Student: The target is the DUF3781 domain-containing protein from Solobacterium, and the binder is a nanobody.
Target sequence: MNCSKYHWWGNDDDWKECIERYAKDVKEILSHNTKILKNETIEKFLLNIDNINVTSEGRIRIKESLNLNLEDVVEYCKNKISDKNCKISREGKNWICITDDIKILVNACSYMIVSAKKR
Starting nanobody, numbered sequentially along the chain: QVQLVESGGGLVQAGGSLRLSCGASGTIGLILAWGWYRQASGKQRELVASIVLMRGSPYADSVKGRFTISRDNAKNTVYLQMNSLKPEDTAVYYCKAYNISPYENTWYWGQGTQVTVSS

Predicted complex (target, then binder):
Amino acid sequence: MNCSKYHWWGNDDDWKECIERYAKDVKEILSHNTKILKNETIEKFLLNIDNINVTSEGRIRIKESLNLNLEDVVEYCKNKISDKNCKISREGKNWICITDDIKILVNACSYMIVSAKKR
Amino acid sequence: QVQLVESGGGLVQAGGSLRLSCGASGTIGLILAWGWYRQASGKQRELVASIVLMRGSPYADSVKGRFTISRDNAKNTVYLQMNSLKPEDTAVYYCKAYNISPYENTWYWGQGTQVTVSS
């Protein structure tokens, strides 16, 4: 669940707890993936992940491929990439993000979501 | 150690706009979350906006539609765009950040910047 949905109405203690739990997930992602990417770190990828976007055509294609209804494609993909079990690697010009159920390709230069498909 | 410094506060007429900035410096790892808080004289400090890496940007009901939080990760800076300002928005505004690295998981506060909205 997205922590921001539960705590944005001003309970500072719950907000802090939610963020501290989320930090463990983010640190686990970093721990799992840092060995592979000596020249370009997962940390820098995650730091720039809020720049992720999608074309109008890509939005339609990805919604169909993932059977998404009202969800924002960009937010959905960001949530999947932040899953503690997400495996992140680099292949050519793309970041490859693999979760249990989907594979997401993100252009490393533009941060455009190239594809997102069920595995 | 991380230091947060707010800027952009001041005196503004009701209906006007201000843009607050908060820059982080020091030993920065990954700033996972930013929050803007405000404290009016004689009141408790309240969270008004937050932005969480790979999640979202929730707002307090009292500022929804008028305030926008954003971040520039290259500059380690968070912003609060405040539009349609009201006298009730008068307060000291503080930024807060959660820095994570192999060496720390630490919340930091800025010193605050005064915003005064005159009728």
Everything we say about structure or binding is computed from modelled complexes of the two chains, not measured. The starting nanobody is our first parent. Say we engineer L32→A, L53→V and I100→W into it. Gain, loss, or no real change in binding?

Tutor: A predicted loss, so the parent stays. In the parent, L32 in CDR1 lies against the target's Y22, A23 and V26. L53 in CDR2 packs on the target's L46, and its backbone hydrogen-bonds to Y22. I100 in CDR3 covers A23 and V26. The mutant's interface isn't modelled confidently, so its new contacts are unknown. One likely factor is that alanine offers less nonpolar surface than leucine, but the three edits can't be separated.

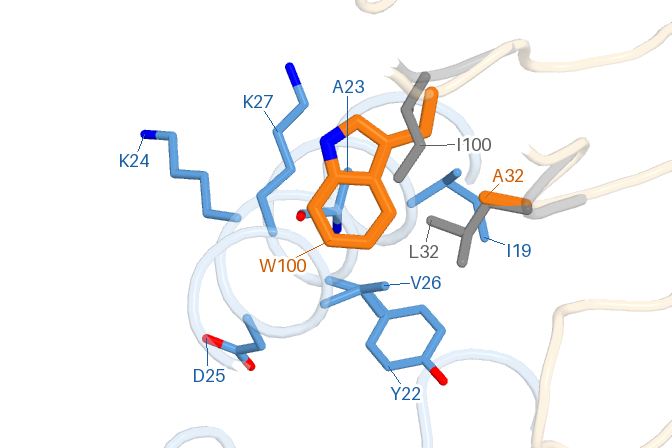
Close-up of L32→A and I100→W laid onto the parent's pose, near target residues Y22, A23 and V26 (old side chains gray, new ones orange, target blue). The close-ups each come from a single predicted structure, whose polar contacts are dashed; the text follows the consensus of the predictions, so the two can differ.

Student: Can L32→F, Y98→W and I100→Y together be regarded as beneficial for engagement of the target?

Tutor: No, the set is predicted to be detrimental, and the parent is unchanged. Y98, in CDR3, sits on the target's I19, E20 and A23, beside the patch that L32 and I100 cover. No reliable arrangement emerges for the replacements. All three are bulkier than what they replace, so crowding is a reasonable inference.

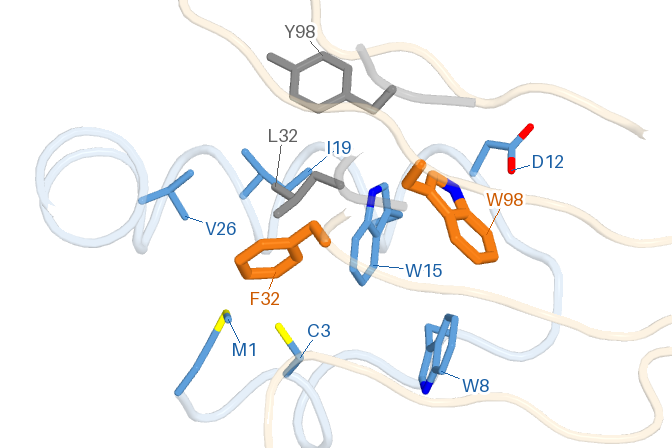
Close-up of L32→F and Y98→W, with target residues W15, I19 and V26 among those drawn.

Student: Judge the mutant with L30→I, R55→N and Y59→L: does binding to the target drop?

Tutor: Yes, it is predicted to drop. L30 in CDR1 packs on the target's L47. R55 in CDR2 packs on Y22 and hydrogen-bonds to N79 and S82. Y59, also in CDR2, only grazes W8. What the new residues touch is unclear. Asparagine is shorter than arginine and uncharged, so it may not replace R55's reach, though the loss belongs to the whole set.

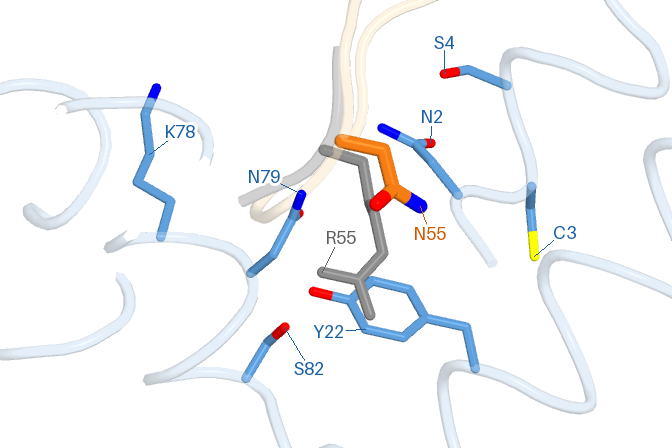
Close-up of R55→N laid onto the parent's pose, near target residues Y22, N79 and S82.

Student: The parent is still the starting nanobody. For the mutant with R55→Q, G56→Y and P102→Q, what is the direction of any change in binding?

Tutor: Downward: binding is predicted to deteriorate. R55 holds the contacts just described, while G56 in CDR2 has no steady target contact and P102 in CDR3 only brushes the target's K27. The mutant's own contacts can't be read with confidence. Glutamine can hydrogen-bond, but it is shorter than arginine and lacks its charge, which may matter here.

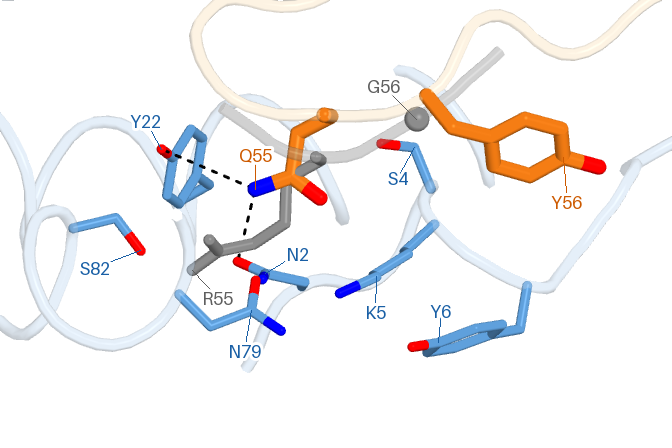
Close-up of R55→Q and G56→Y, with target residues Y22, N79 and S82 among those drawn.

Student: Predict the outcome of L32→I, P58→H and Y103→E on complex formation.

Tutor: Complex formation is predicted to be favoured, and this mutant becomes the parent. I32 keeps the contacts L32 had with the target's Y22, A23 and V26. In CDR2, P58 packs on W8, whereas H58 packs on both W8 and W9. Position 103, in CDR3, has no steady target contact before or after. L30 also gains packing on E43. An aromatic histidine plausibly suits two tryptophans, but no mutant isolates that edit.

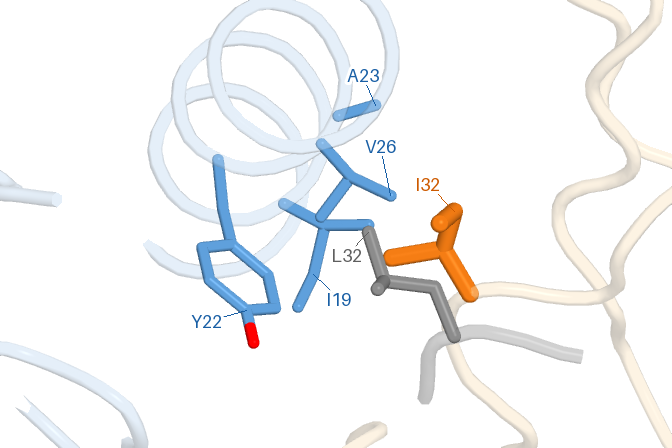
Close-up of L32→I beside target residues I19, Y22, A23 and V26.

Student: Onto that parent, say we engineer K96→R, I100→W and W107→N, all in CDR3. Gain, loss, or no real change?

Tutor: A large predicted loss; the parent stays. K96 forms a salt bridge with the target's D12, and I100 now packs on K27. W107 packs on W15, K16, I19 and E20, and hydrogen-bonds to E20. The model is unsure where the new side chains go. Asparagine lacks tryptophan's broad aromatic surface, a probable cost, although R96 keeps the positive charge and the edits came together.

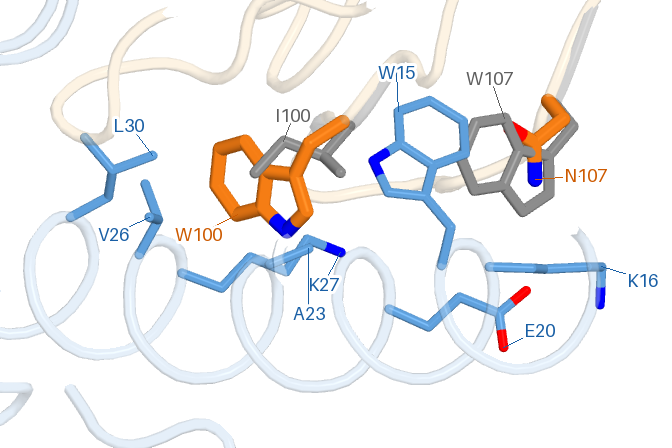
Close-up of I100→W and W107→N laid onto the parent's pose, near target residues W15, K16, E20 and K27.

Student: Can W34→L, G35→D and Y98→N be regarded as beneficial?

Tutor: No, they are predicted to be strongly detrimental as a set, so nothing carries forward. W34 and G35, in CDR1, make only marginal contact with the target's W15. Y98 still packs on I19, E20 and A23. The mutant's contacts remain unresolved. Losing Y98's aromatic ring beside I19 and A23 may contribute, since asparagine is small and polar.

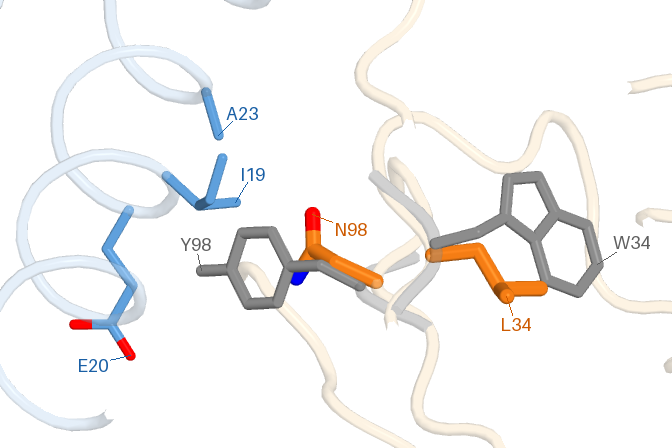
Close-up of W34→L and Y98→N laid onto the parent's pose, near target residues I19, E20 and A23.

Student: Judge the mutant with L30→Q, L53→Y and S101→T: does binding drop?

Tutor: Yes, a drop is predicted, and the parent holds. L30 packs on the target's E43 and L47. L53 packs on L46 and L47 while its backbone hydrogen-bonds to Y22. S101, in CDR3, hydrogen-bonds to K27 through its backbone. We have no dependable picture of the replacements. Glutamine is a more polar partner for L47 than leucine is, which may hurt, but the shares can't be divided.

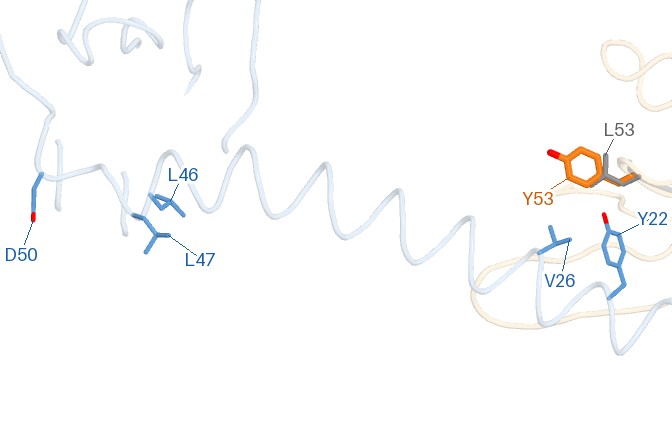
Close-up of L53→Y, with target residues Y22, L46, L47 and D50 among those drawn.

Student: For L53→E, Y59→V and Y98→K, indicate the direction of any change.

Tutor: Steeply downward, by prediction, so the parent is kept. L53 and Y98 have the contacts already described, and Y59 barely reaches the target's W9. Where the new residues settle is uncertain. The likely problem is charge: glutamate would face L46 and L47, and lysine would face I19 and A23, all nonpolar.

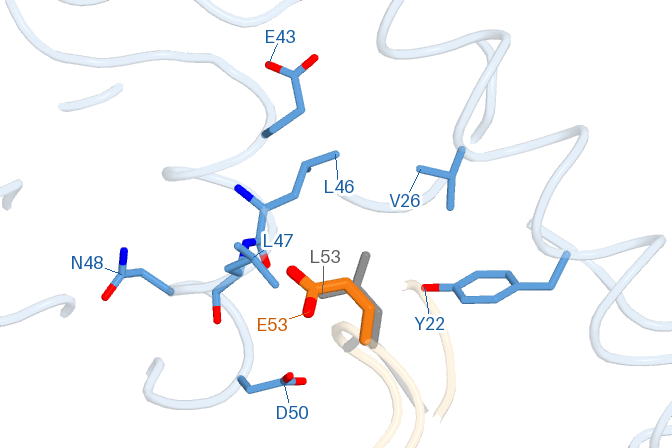
Close-up of L53→E laid onto the parent's pose, near target residues E43, L46, L47 and D50.

Student: Predict the outcome of a single edit, W34→Y in CDR1.

Tutor: Complex formation is predicted to be strongly favoured, and Y34 joins the parent. With only one edit, the credit is clear. The mechanism isn't: residue 34 barely meets the target's W15 before or after. Elsewhere, L53 trades packing on L46 for packing on D50, and N73 in the framework gains a hydrogen bond to D50. Those shifts may help, but they don't obviously account for so large a gain.

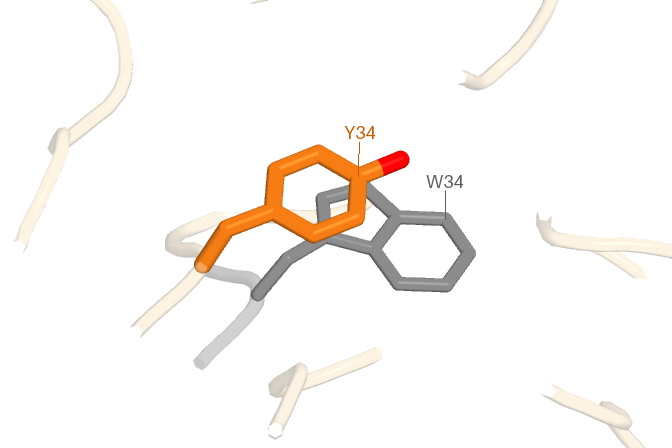
Close-up of W34→Y, with no target residue close enough to be drawn.

Student: Now say we engineer L53→S, Y59→L and S101→Y into the new parent. Gain, loss, or no real change?

Tutor: A large predicted loss, so the parent stands. L53 now packs on the target's L47 and D50, with its backbone still bonded to Y22. Y59 just touches W9, and S101's backbone bonds to K27. The mutant's interface is not trustworthy enough to describe. Serine is small and polar, so it probably covers L47 poorly.

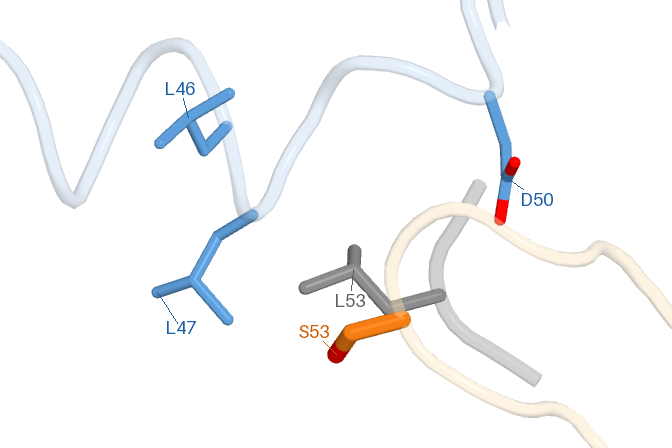
Close-up of L53→S beside target residues L46, L47 and D50.

Student: Can V52→F, I100→F and N105→T be regarded as beneficial?

Tutor: No, the combination is predicted to be strongly detrimental and is dropped. V52 in CDR2 packs on the target's W8, I19 and Y22. In CDR3, I100 packs on K27 and N105 hydrogen-bonds to K27. The replacements' contacts can't be assigned. Phenylalanine is much larger than valine or isoleucine, so poor fit is a fair guess.

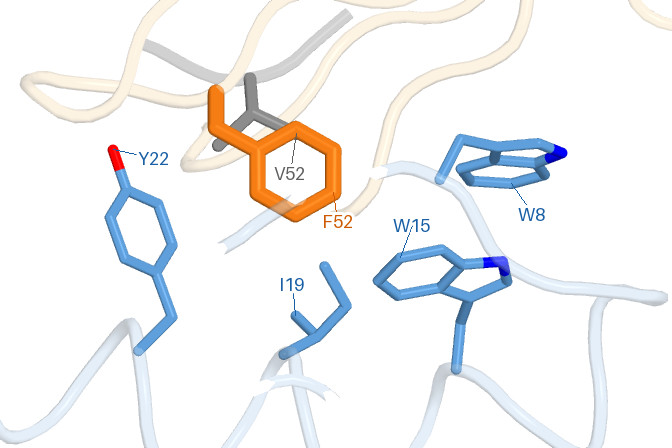
Close-up of V52→F beside target residues W8, W15, I19 and Y22.

Student: Judge the mutant with I32→N, Y98→R and S101→L: does binding drop?

Tutor: Yes, sharply, according to the prediction, and the parent is retained. I32 packs on the target's Y22, A23 and V26, Y98 on I19, E20 and A23, and S101 uses its backbone to bond K27. No firm placement exists for the new residues. Polar asparagine and charged arginine seem ill suited to these largely nonpolar neighbours.

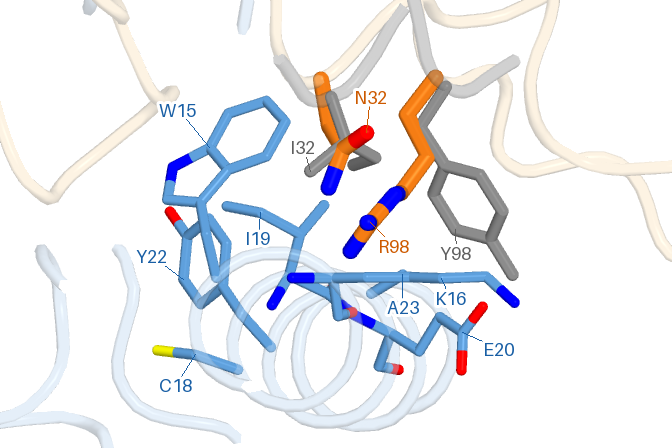
Close-up of I32→N and Y98→R laid onto the parent's pose, near target residues I19, E20, Y22 and A23.

Student: For G35→T, R55→I and Y98→V, which direction?

Tutor: Strongly downward, as predicted, leaving the parent as it was. G35 lightly touches the target's W15. R55 packs on W8, Y22 and N79 and hydrogen-bonds to S82. Y98 keeps its usual place. The mutant's contacts stay undetermined. Isoleucine's side chain cannot hydrogen-bond, so R55's link to S82 would presumably go, but the other edits may matter too.

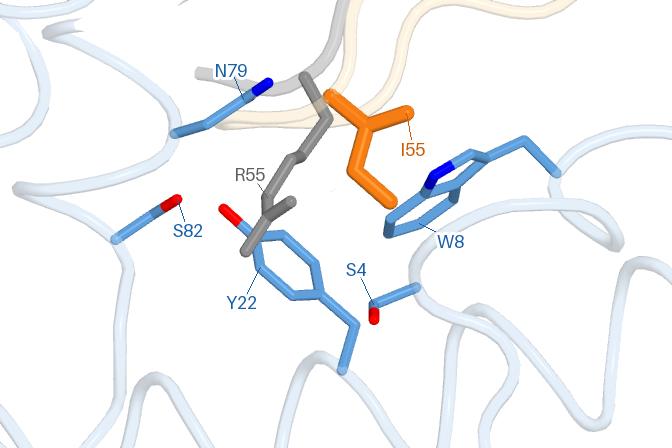
Close-up of R55→I laid onto the parent's pose, near target residues W8, Y22, N79 and S82.

Student: Predict the outcome of I32→L, M54→F and H58→D.

Tutor: Complex formation is predicted to be strongly disfavoured; the parent remains. M54 in CDR2 packs on the target's L46, I49 and S82, and its backbone bonds to D50. H58 packs on W8 and W9, and I32 holds its CDR1 patch. The new contacts are again uncertain. Aspartate gives up histidine's aromatic ring beside the tryptophans, one possible cost among three edits.

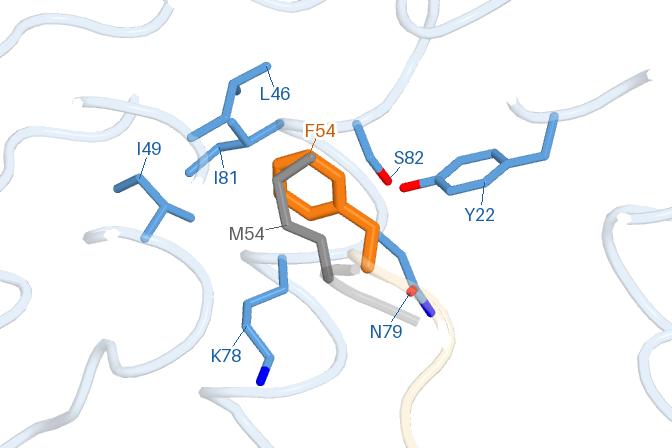
Close-up of M54→F laid onto the parent's pose, near target residues L46, I49 and S82.

Student: Say we engineer G29→K, S101→G and N105→K. Gain, loss, or no real change?

Tutor: A predicted gain, and all three edits enter the parent. G29 in CDR1 had no steady contact; K29 packs on the target's E43 and forms a salt bridge with it. In exchange, positions 101 and 105 lose their hydrogen bonds to K27. I100 adds packing on V26 and L30, while I32 gains I19 but gives up Y22 and V26. The opposite charges of K29 and E43 probably help, though the edit wasn't tested alone.

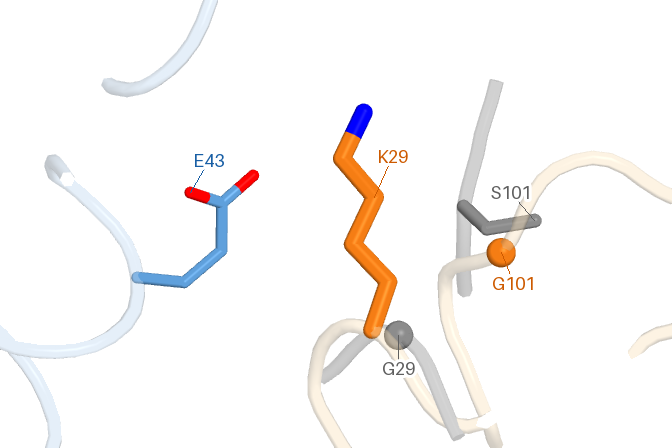
Close-up of G29→K and S101→G, with target residue E43 drawn.

Student: Which design is the overall best, then?

Tutor: This last one, predicted to bind far better than the start. It carries G29→K, L32→I, W34→Y, P58→H, S101→G, Y103→E and N105→K.
Final nanobody: QVQLVESGGGLVQAGGSLRLSCGASGTIKLIIAYGWYRQASGKQRELVASIVLMRGSHYADSVKGRFTISRDNAKNTVYLQMNSLKPEDTAVYYCKAYNIGPEEKTWYWGQGTQVTVSS

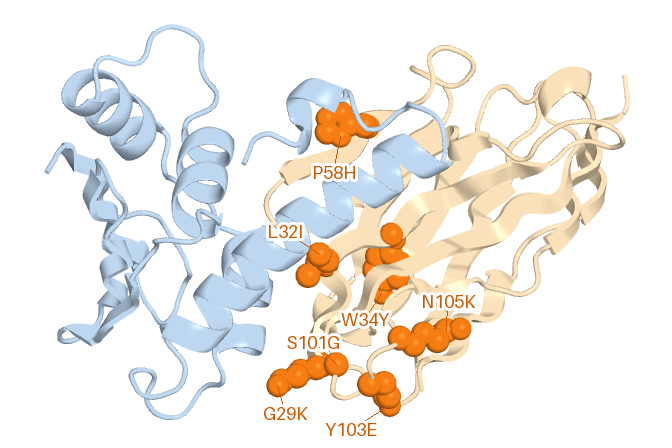
The whole final complex, target pale blue and nanobody pale orange, with the side chains that differ from the start as orange spheres.

Student: So what does this target want from a binder?

Tutor: The predictions favor a mostly nonpolar surface pinned by a few polar and charged contacts. For the nonpolar part, keep L30 and L53 near the target's L47, a branched nonpolar residue at 32 against I19 and A23, and I100 near V26. Every set that replaced L53 or I100 fares worse. Keep aromatic W107 on W15 and I19, and Y98 on I19 and A23; five different replacements at 98 all sit in losing sets.

For the polar part, keep R55 for N79 and S82, K96 for D12, and probably K29 for E43. Histidine at 58 looks suited to W8, and tyrosine at 34 is the one edit shown to help by itself.

Avoid charge or extra bulk in the nonpolar patches, and short or uncharged stand-ins for R55. The bonds to K27 from 101 and 105 seem expendable, at least alongside K29. Most of these edits were tested in groups, so treat each single-position lesson as a lead, not a proof.